# Reading a nanobody interface on a bacterial dioxygenase

The site on this dioxygenase from Alphaproteobacteria mixes β-strands with a proline-containing loop, and sets charged side chains beside nonpolar ones. A binder has to cover the greasy surfaces without stripping water from polar groups it cannot pair with. Here the binder is a nanobody. Its structures and binding effects are all computational predictions, with no experimental measurement behind them.

Target sequence: MAIIKRMDHFTIVTDRPDDTEAFYARLGLTAGPRPAFPAPGLWLYCGDQAVLHIVEVATMPEPRRGAIDHLAFASAGLAGVLASLEADGLDYRLSRVPEPFGNWQIFIKDPNGVDVELNFPADEPAPPGWPPPGASGASGASGV

Starting nanobody: EVQLVESGGGLVQAGGSLRLSCVASGITLSGSILAWYRQPPGNERDWVATIIGTKTYYADSVKGRFTVSRDNAKNTLYLQMNSLEPEDTATYYCWDHRHAIWGQGTLVTVSS

The predicted pose of the binder on its target:
């Protein structure tokens, strides 16, 4: 039996707790019970698990990027998520992991500059007009 | 400036061999999923091969004839193409998935 069983949660800091809560609520995470810590914050839930812990800070750390490149969430409903992001005018990048993996990835930034990946199963339908790789360079980051 | 530059393409007779190179600058290839694609004239870009860590994967049409590899010290991805067939004629592109960037392509023409 492995000592590590699964990813439990990440913690991020924010000086914009309302915007942060709203951002992740769009992705299906909801605020829920949190111990009475001295520092203000939120625990954001996927179902009954508090997968993302938010700690409110007065001053954001500098630099805002460290050795952790991004957070990734297992996701479903690729077409619906794309439609929601388009309707809200949010910048995002859609990518597909090369064969034989084929997973879909959406990369977005949260209000704190955290890079967020939504990872969808390979068998989700390709969105309309999914382009084959082009000659022009693409920007953005991803990790697998 | 971040870029990938393919080279090593050219004209070769059927049954011949070529080795393509893809040199990265401004980014490091180690730790990424890297792939080769090809675009035959008048057709869509097709997947050829993927390398992640020490593991390699190939399209059925090239399996046994093509070998993908990389040299992290030279920041370079390679495609060794053996037993070339006229159907292998295409512009070959490298792809770095972590950085989401394509190269500009190198043309391979296989004559009968």
């Amino acid at each position: 039996m492995a000592i590590i069983k699964r990813m439990d949660h990440f913690t991020i800091v924010t000086d914009r707790p309302d915007d942060t809560e709203a951002f992740y609520a769009r992705l299906g995470l909801t605020a829920g019970p949190r111990p009475a810590f001295p520092a203000p914050g939120l625990w954001l839930y996927c179902g009954d698990q508090a997968v993302l812990h938010i700690v409110e800070v007065a001053t954001m750390p500098e630099p805002r990027r460290g050795a952790i490149d991004h957070l990734a969430f297992a996701s479903a409903g690729l077409a619906g998520v794309l439609a929601s992001l388009e309707a809200d005018g949010l910048d995002y990048r859609l990518s597909r992991v090369p064969e034989p993996f084929g997973n879909w990835q959406i990369f977005i930034k949260d209000p704190n500059g955290v890079d967020v990946e939504l990872n969808f199963p390979a068998d989700e339908p390709a969105p309309p007009g999914w382009p084959p790789p082009g000659a022009s360079g693409a920007s953005g980051a991803s990790g697998v | 400036e971040v870029q990938l530059v393919e080279s090593g393409g050219g004209l070769v007779q059927a049954g011949g061999s070529l080795r393509l190179s893809c040199v990265a600058s401004g980014i490091t290839l180690s730790g990424s999923i890297l792939a080769w694609y090809r675009q035959p004239p008048g057709n869509e870009r097709d997947w050829v091969a993927t390398i992640i860590g020490t593991k390699t994967y190939y399209a059925d049409s090239v399996k046994g004839r093509f070998t993908v590899s990389r040299d992290n010290a030279k920041n370079t991805l390679y495609l060794q193409m053996n037993s070339l067939e006229p159907e292998d004629t295409a512009t070959y592109y490298c792809w770095d998935h972590r950085h989401a960037i394509w190269g500009q392509g190198t043309l391979v023409t296989v004559s009968s």

Residues are numbered sequentially along each chain, not by an antibody scheme. Every substitution is in the nanobody. Each candidate is built on the reference, the best design so far, and its substitutions are kept only if it comes out ahead.

## CDR2 and the target's loop

The first candidate combines Y57P and H99W. In the starting design, Y57 rests against the target's P100 and F101, while H99 in CDR3 has no lasting contact. The predicted effect is strongly negative, and the complex cannot be modelled reliably. Proline removes an aromatic surface and constrains the backbone, which may be the cause, although the bulky tryptophan could also contribute.

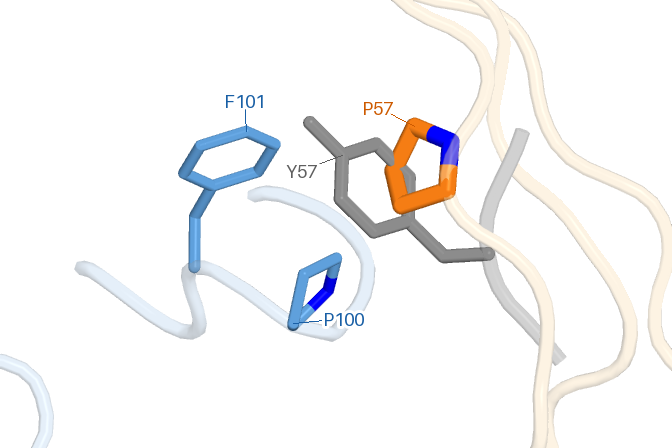
Y57P beside the target's P100 and F101, with the old side chain in gray, the new one in orange and target residues in blue. These views use one predicted model apiece and draw its polar contacts as dashes; some don't hold up in repeat predictions, and the text doesn't count them.

Next, Y57R accompanies T50P, which replaces a threonine hydrogen-bonded to the backbone of the target's E99. This candidate comes out far behind in the prediction, with no dependable binding geometry. Proline has no hydroxyl to offer that bond, and it may also distort the nanobody's strand.

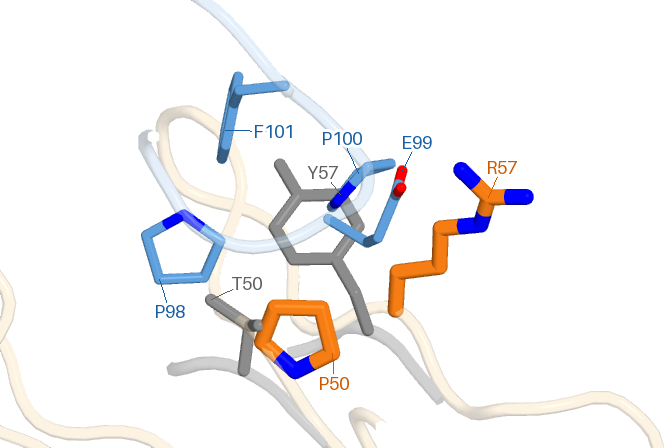
T50P and Y57R laid onto the reference pose, near the target's P98, E99, P100 and F101.

## CDR3 and the target's strands

R98P and I101G alter an arginine that only grazes the target's D69 and an isoleucine without a steady partner. The predicted effect is large and negative, and the nanobody's placement becomes uncertain. So little contact is at stake that a change in CDR3 shape seems plausible: proline restricts a backbone, while glycine loosens it.

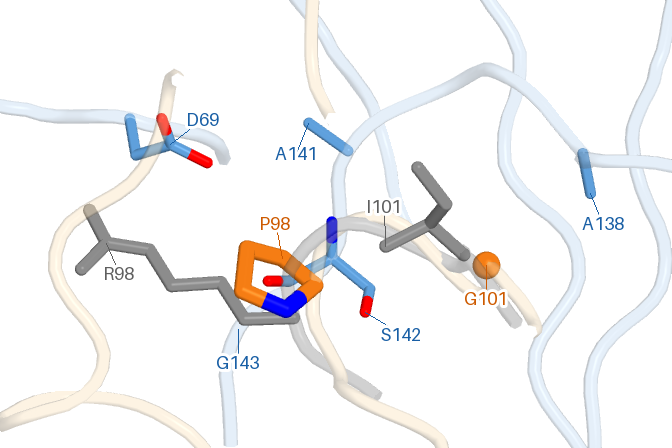
R98P and I101G laid onto the reference pose, with the target's D69, A138 and A141 to G143.

Another candidate pairs I52R with H97N. I52 touches the target's F101, while H97 lies against R96, V97 and P98 and hydrogen-bonds to Q105. The predicted effect is positive, making this the new reference.

The pose shifts, with R52 still against F101. N97 keeps the bond to Q105 and adds bonds to S95 and the backbone of V97. The nanobody's I33 now reaches the target's V97, and its Y37 meets P98 and E99. A compact amide that both donates and accepts hydrogen bonds may suit this strand better than a ring, though R52 could share the credit.

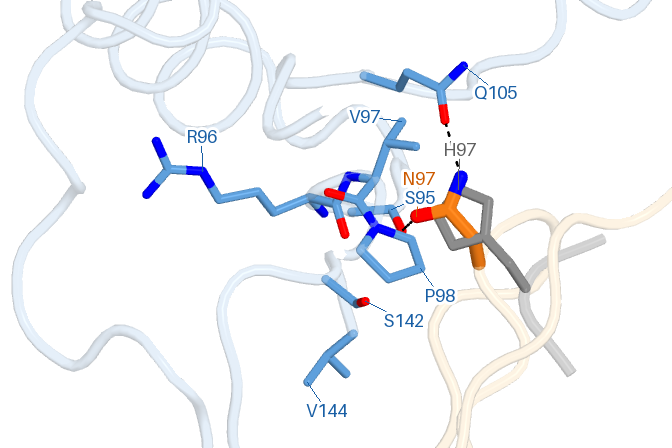
H97N among the target's S95, R96, V97, P98 and Q105.

I33L and N97S follow. The nanobody's I33 covers the target's V97 and P98, and N97 makes the bonds just described. The prediction is essentially unchanged, so the reference stays. S97 retains only a backbone bond to S95, and the nanobody's R98 loses touch with the target's F107. However, L33 extends to F101, and the nanobody's W95 and R45 find new contacts. Gains and losses may cancel.

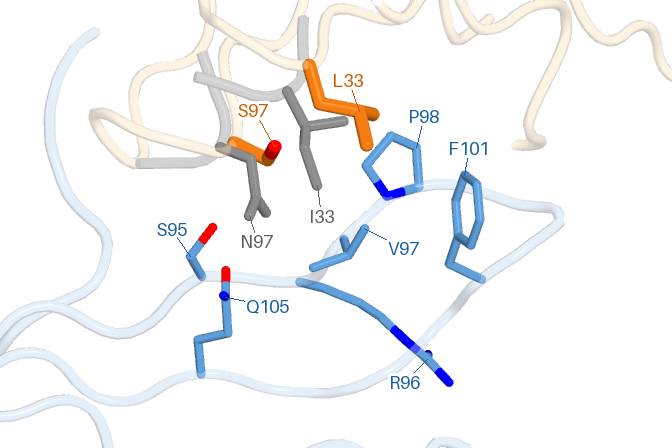
N97S and I33L with the target's S95 to P98, F101 and Q105.

The pair N97P and A100Y changes the same asparagine, along with an alanine that brushes the target's L94 and S95. In the prediction it falls far behind, and no trustworthy pose emerges. Proline lacks both the side-chain amide and the backbone NH, so it would pair poorly with a strand. Tyrosine may also be too large for its space.

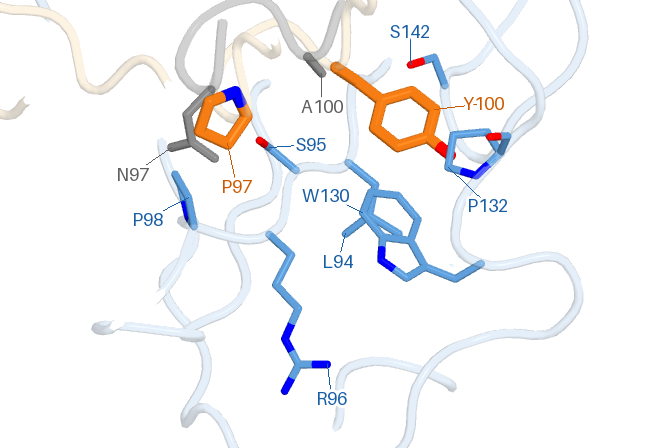
N97P and A100Y laid onto the reference pose, near the target's L94, S95, R96 and P98.

## Around the target's D69 and F107

Y57K comes with R98M. Y57 still leans on the target's P100 and F101. In the current reference, R98 forms a salt bridge with the target's D69 and lies against F107, close to the like-charged R93. The predicted effect is sharply negative, leaving the binding mode unresolved. Methionine would relieve any repulsion but forfeit the salt bridge, and lysine offers the loop no ring. Either loss could matter.

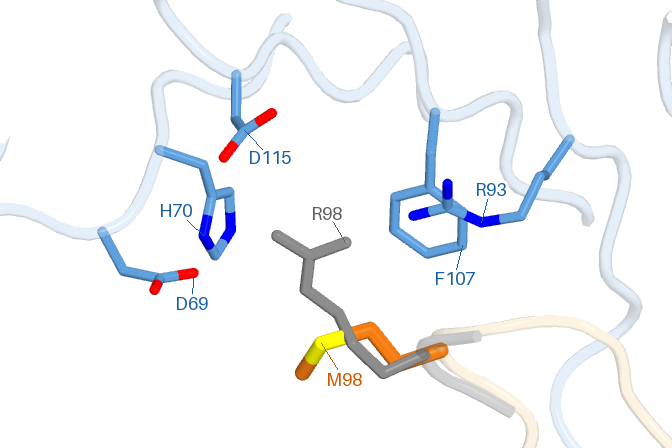
R98M laid onto the reference pose, with the target's D69, H70, R93, F107 and D115.

Now consider S30I with A100V. S30 in CDR1 has no persistent target contact, and A100 only skims the target's L94 and S95. The candidate comes out ahead in the prediction and becomes the reference.

I30 still has no steady partner, but V100 nestles against the target's R93, S95 and F107, and the nanobody's R98 gains a salt bridge with D115. These gains apparently outweigh the loss of the Y37 contacts and of N97's backbone bond to S95. Valine is the likelier contributor, perhaps filling space that alanine leaves open, but the two substitutions are not separated.

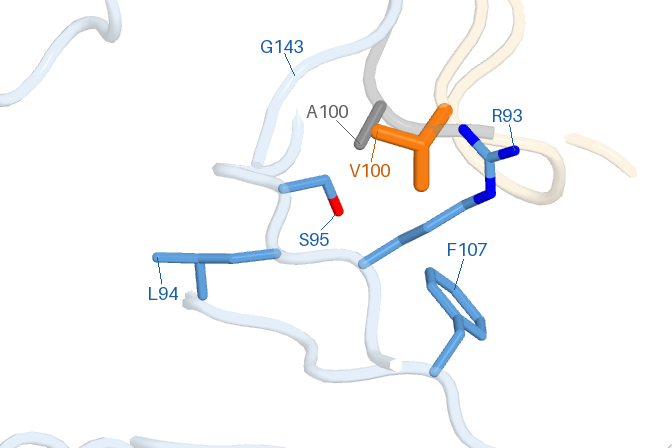
A100V beside the target's R93, L94, S95 and F107.

## Polar and nonpolar contacts across the site

T50I and N97F replace two hydrogen-bonding residues. T50 touches the target's P98 and bonds to the E99 backbone, while N97 bonds to S95 and Q105 and contacts V97 and P98. The predicted effect is heavily negative, and the model settles on no reliable arrangement. Neither new side chain can make those bonds, so polar target groups might be buried without partners.

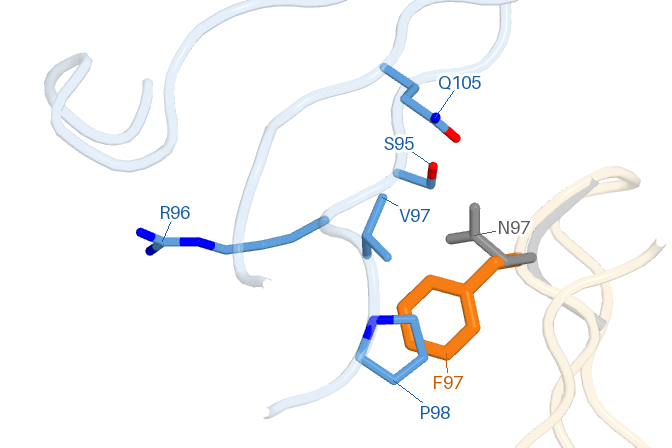
N97F laid onto the reference pose, among the target's S95 to P98 and Q105.

The next candidate carries I33Y and R98N. I33 sits on the target's V97 and P98. R98 bridges to D69 and D115, hydrogen-bonds to H70, and rests on H70 and F107. The prediction puts this candidate far behind. Y33 trades P98 for F101, the nanobody's W95 also loses P98, and N98 keeps just a faint contact with F107. Asparagine is probably too short, as well as uncharged, to serve the acidic patch.

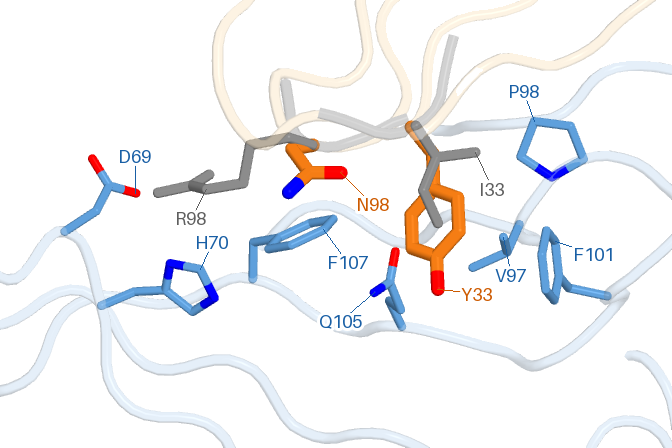
R98N and I33Y with the target's D69, H70, V97, P98, F101 and F107.

Y57W and R98Y change the tyrosine on the target's P100 and F101 and the arginine spanning D69 and D115. A large negative effect is predicted. In a shifted pose, W57 keeps both loop contacts, though I33 loses the target's V97. Y98 hydrogen-bonds to D69, bonds through its backbone to R93 and touches F107. Neutral hydrogen bonds may be a poor exchange for salt bridges.

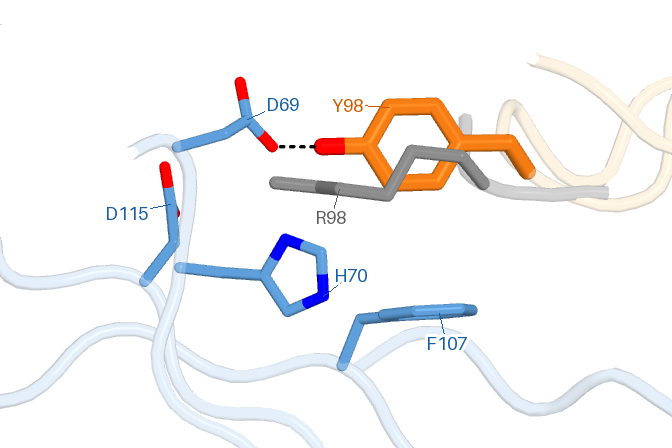
R98Y near the target's D69, H70, F107 and D115.

I33V and V100A each trim a side chain, the first over the target's V97 and P98, the second against R93, S95 and F107. This candidate comes out behind in the prediction. V33 keeps its partners, but A100 touches only S95. R98 loses its bridge to D115, although N97 regains backbone-mediated bonds. The pattern supports the inference that valine at position 100 drove the earlier gain, with I33V as a confounder.

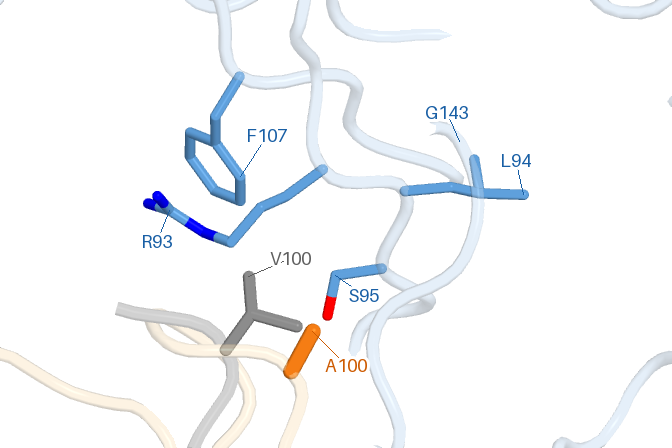
V100A with the target's R93, L94, S95 and F107.

With Y57V and R98H, the tyrosine on the target's loop and the arginine at its aspartates are again replaced together. The predicted effect is strongly negative. V57 holds P100 but loses F101. H98 hydrogen-bonds to D69 and touches H70, without any salt bridge. Both replacements are shorter, and histidine is usually neutral, so reach and charge may both be lacking.

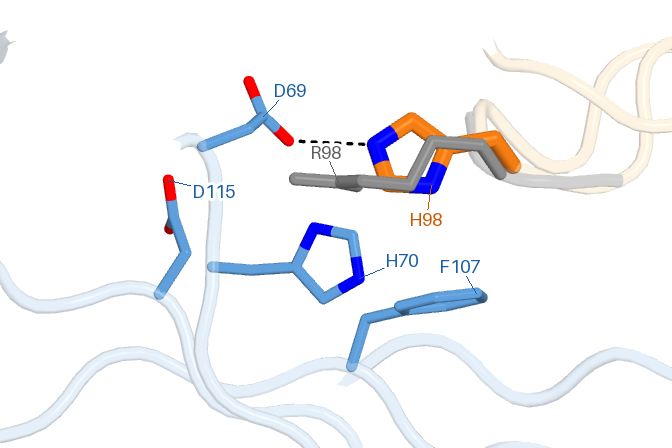
R98H beside the target's D69, H70, F107 and D115.

I33T and V100P alter the nonpolar residues covering the target's V97 and P98 and its R93, S95 and F107, respectively. The candidate lands far behind in the prediction, without a credible docked structure. Threonine would bring a hydroxyl to a greasy patch, and proline could bend CDR3 away from the target.

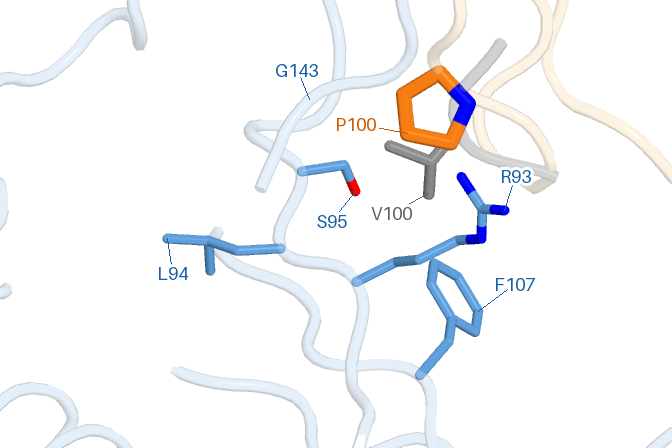
V100P laid onto the reference pose, near the target's R93, L94, S95 and F107.

Y57F removes a hydroxyl from the ring on the target's P100 and F101, while V100I adds a carbon to the side chain against R93, S95 and F107. The predicted effect is large and negative. Both residues keep their partners, and I100 adds a backbone bond to R93, but the nanobody's R98 loses F107 and D115. Isoleucine may crowd the arginine, though the contacts do not fully explain so large a drop.

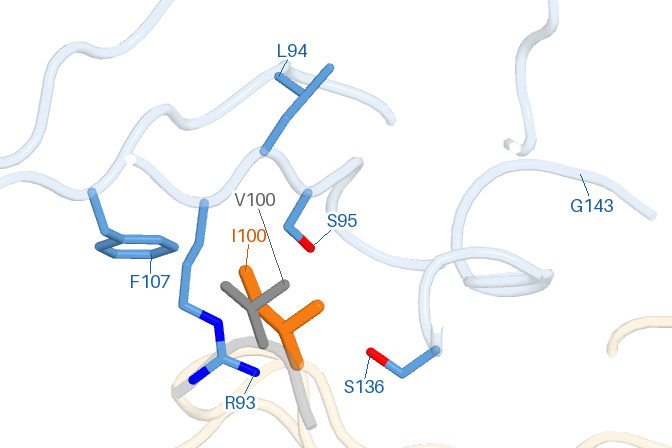
V100I with the target's R93, L94, S95 and F107.

## The whole interface

The best design carries S30I, I52R, H97N and A100V. It comes out far ahead of the start in the prediction, with moderate confidence in the modelled interface.

Final nanobody: EVQLVESGGGLVQAGGSLRLSCVASGITLIGSILAWYRQPPGNERDWVATIRGTKTYYADSVKGRFTVSRDNAKNTLYLQMNSLEPEDTATYYCWDNRHVIWGQGTLVTVSS

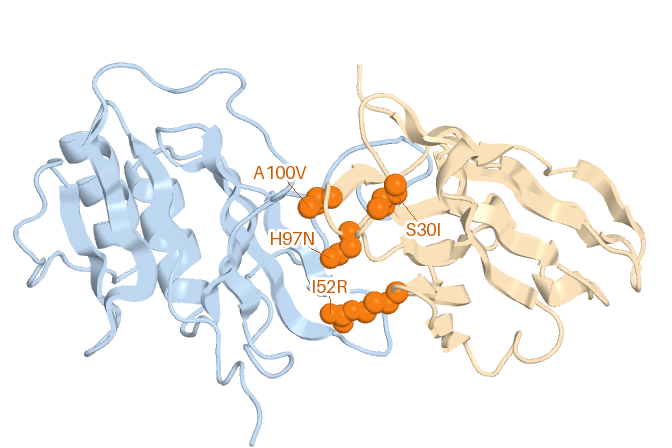
The final complex, with the target pale blue, the nanobody pale orange and side chains that differ from the start as orange spheres.

Because substitutions come in pairs, the preferences at individual positions remain inferences. In CDR3, the predictions favor arginine at 98, long and positive enough to reach the target's D69 and D115. They favor valine at 100, against R93, S95 and F107, over smaller or larger residues. Position 97 suits a small polar side chain facing S95 and Q105: asparagine, or possibly serine alongside leucine at 33.

Over the target's V97 to F101, they favor isoleucine or leucine at 33, threonine at 50 for the E99 backbone, and tyrosine at 57 on P100 and F101. The nanobody's A35, W47, R52 and W95 complete that cover.

The predictions argue against proline at 50, 57, 97, 98 or 100, against removing the charge at 98, and against making 50 and 97 nonpolar. Every candidate that replaces Y57 falls far behind, even with another aromatic ring, so that tyrosine is best left in place.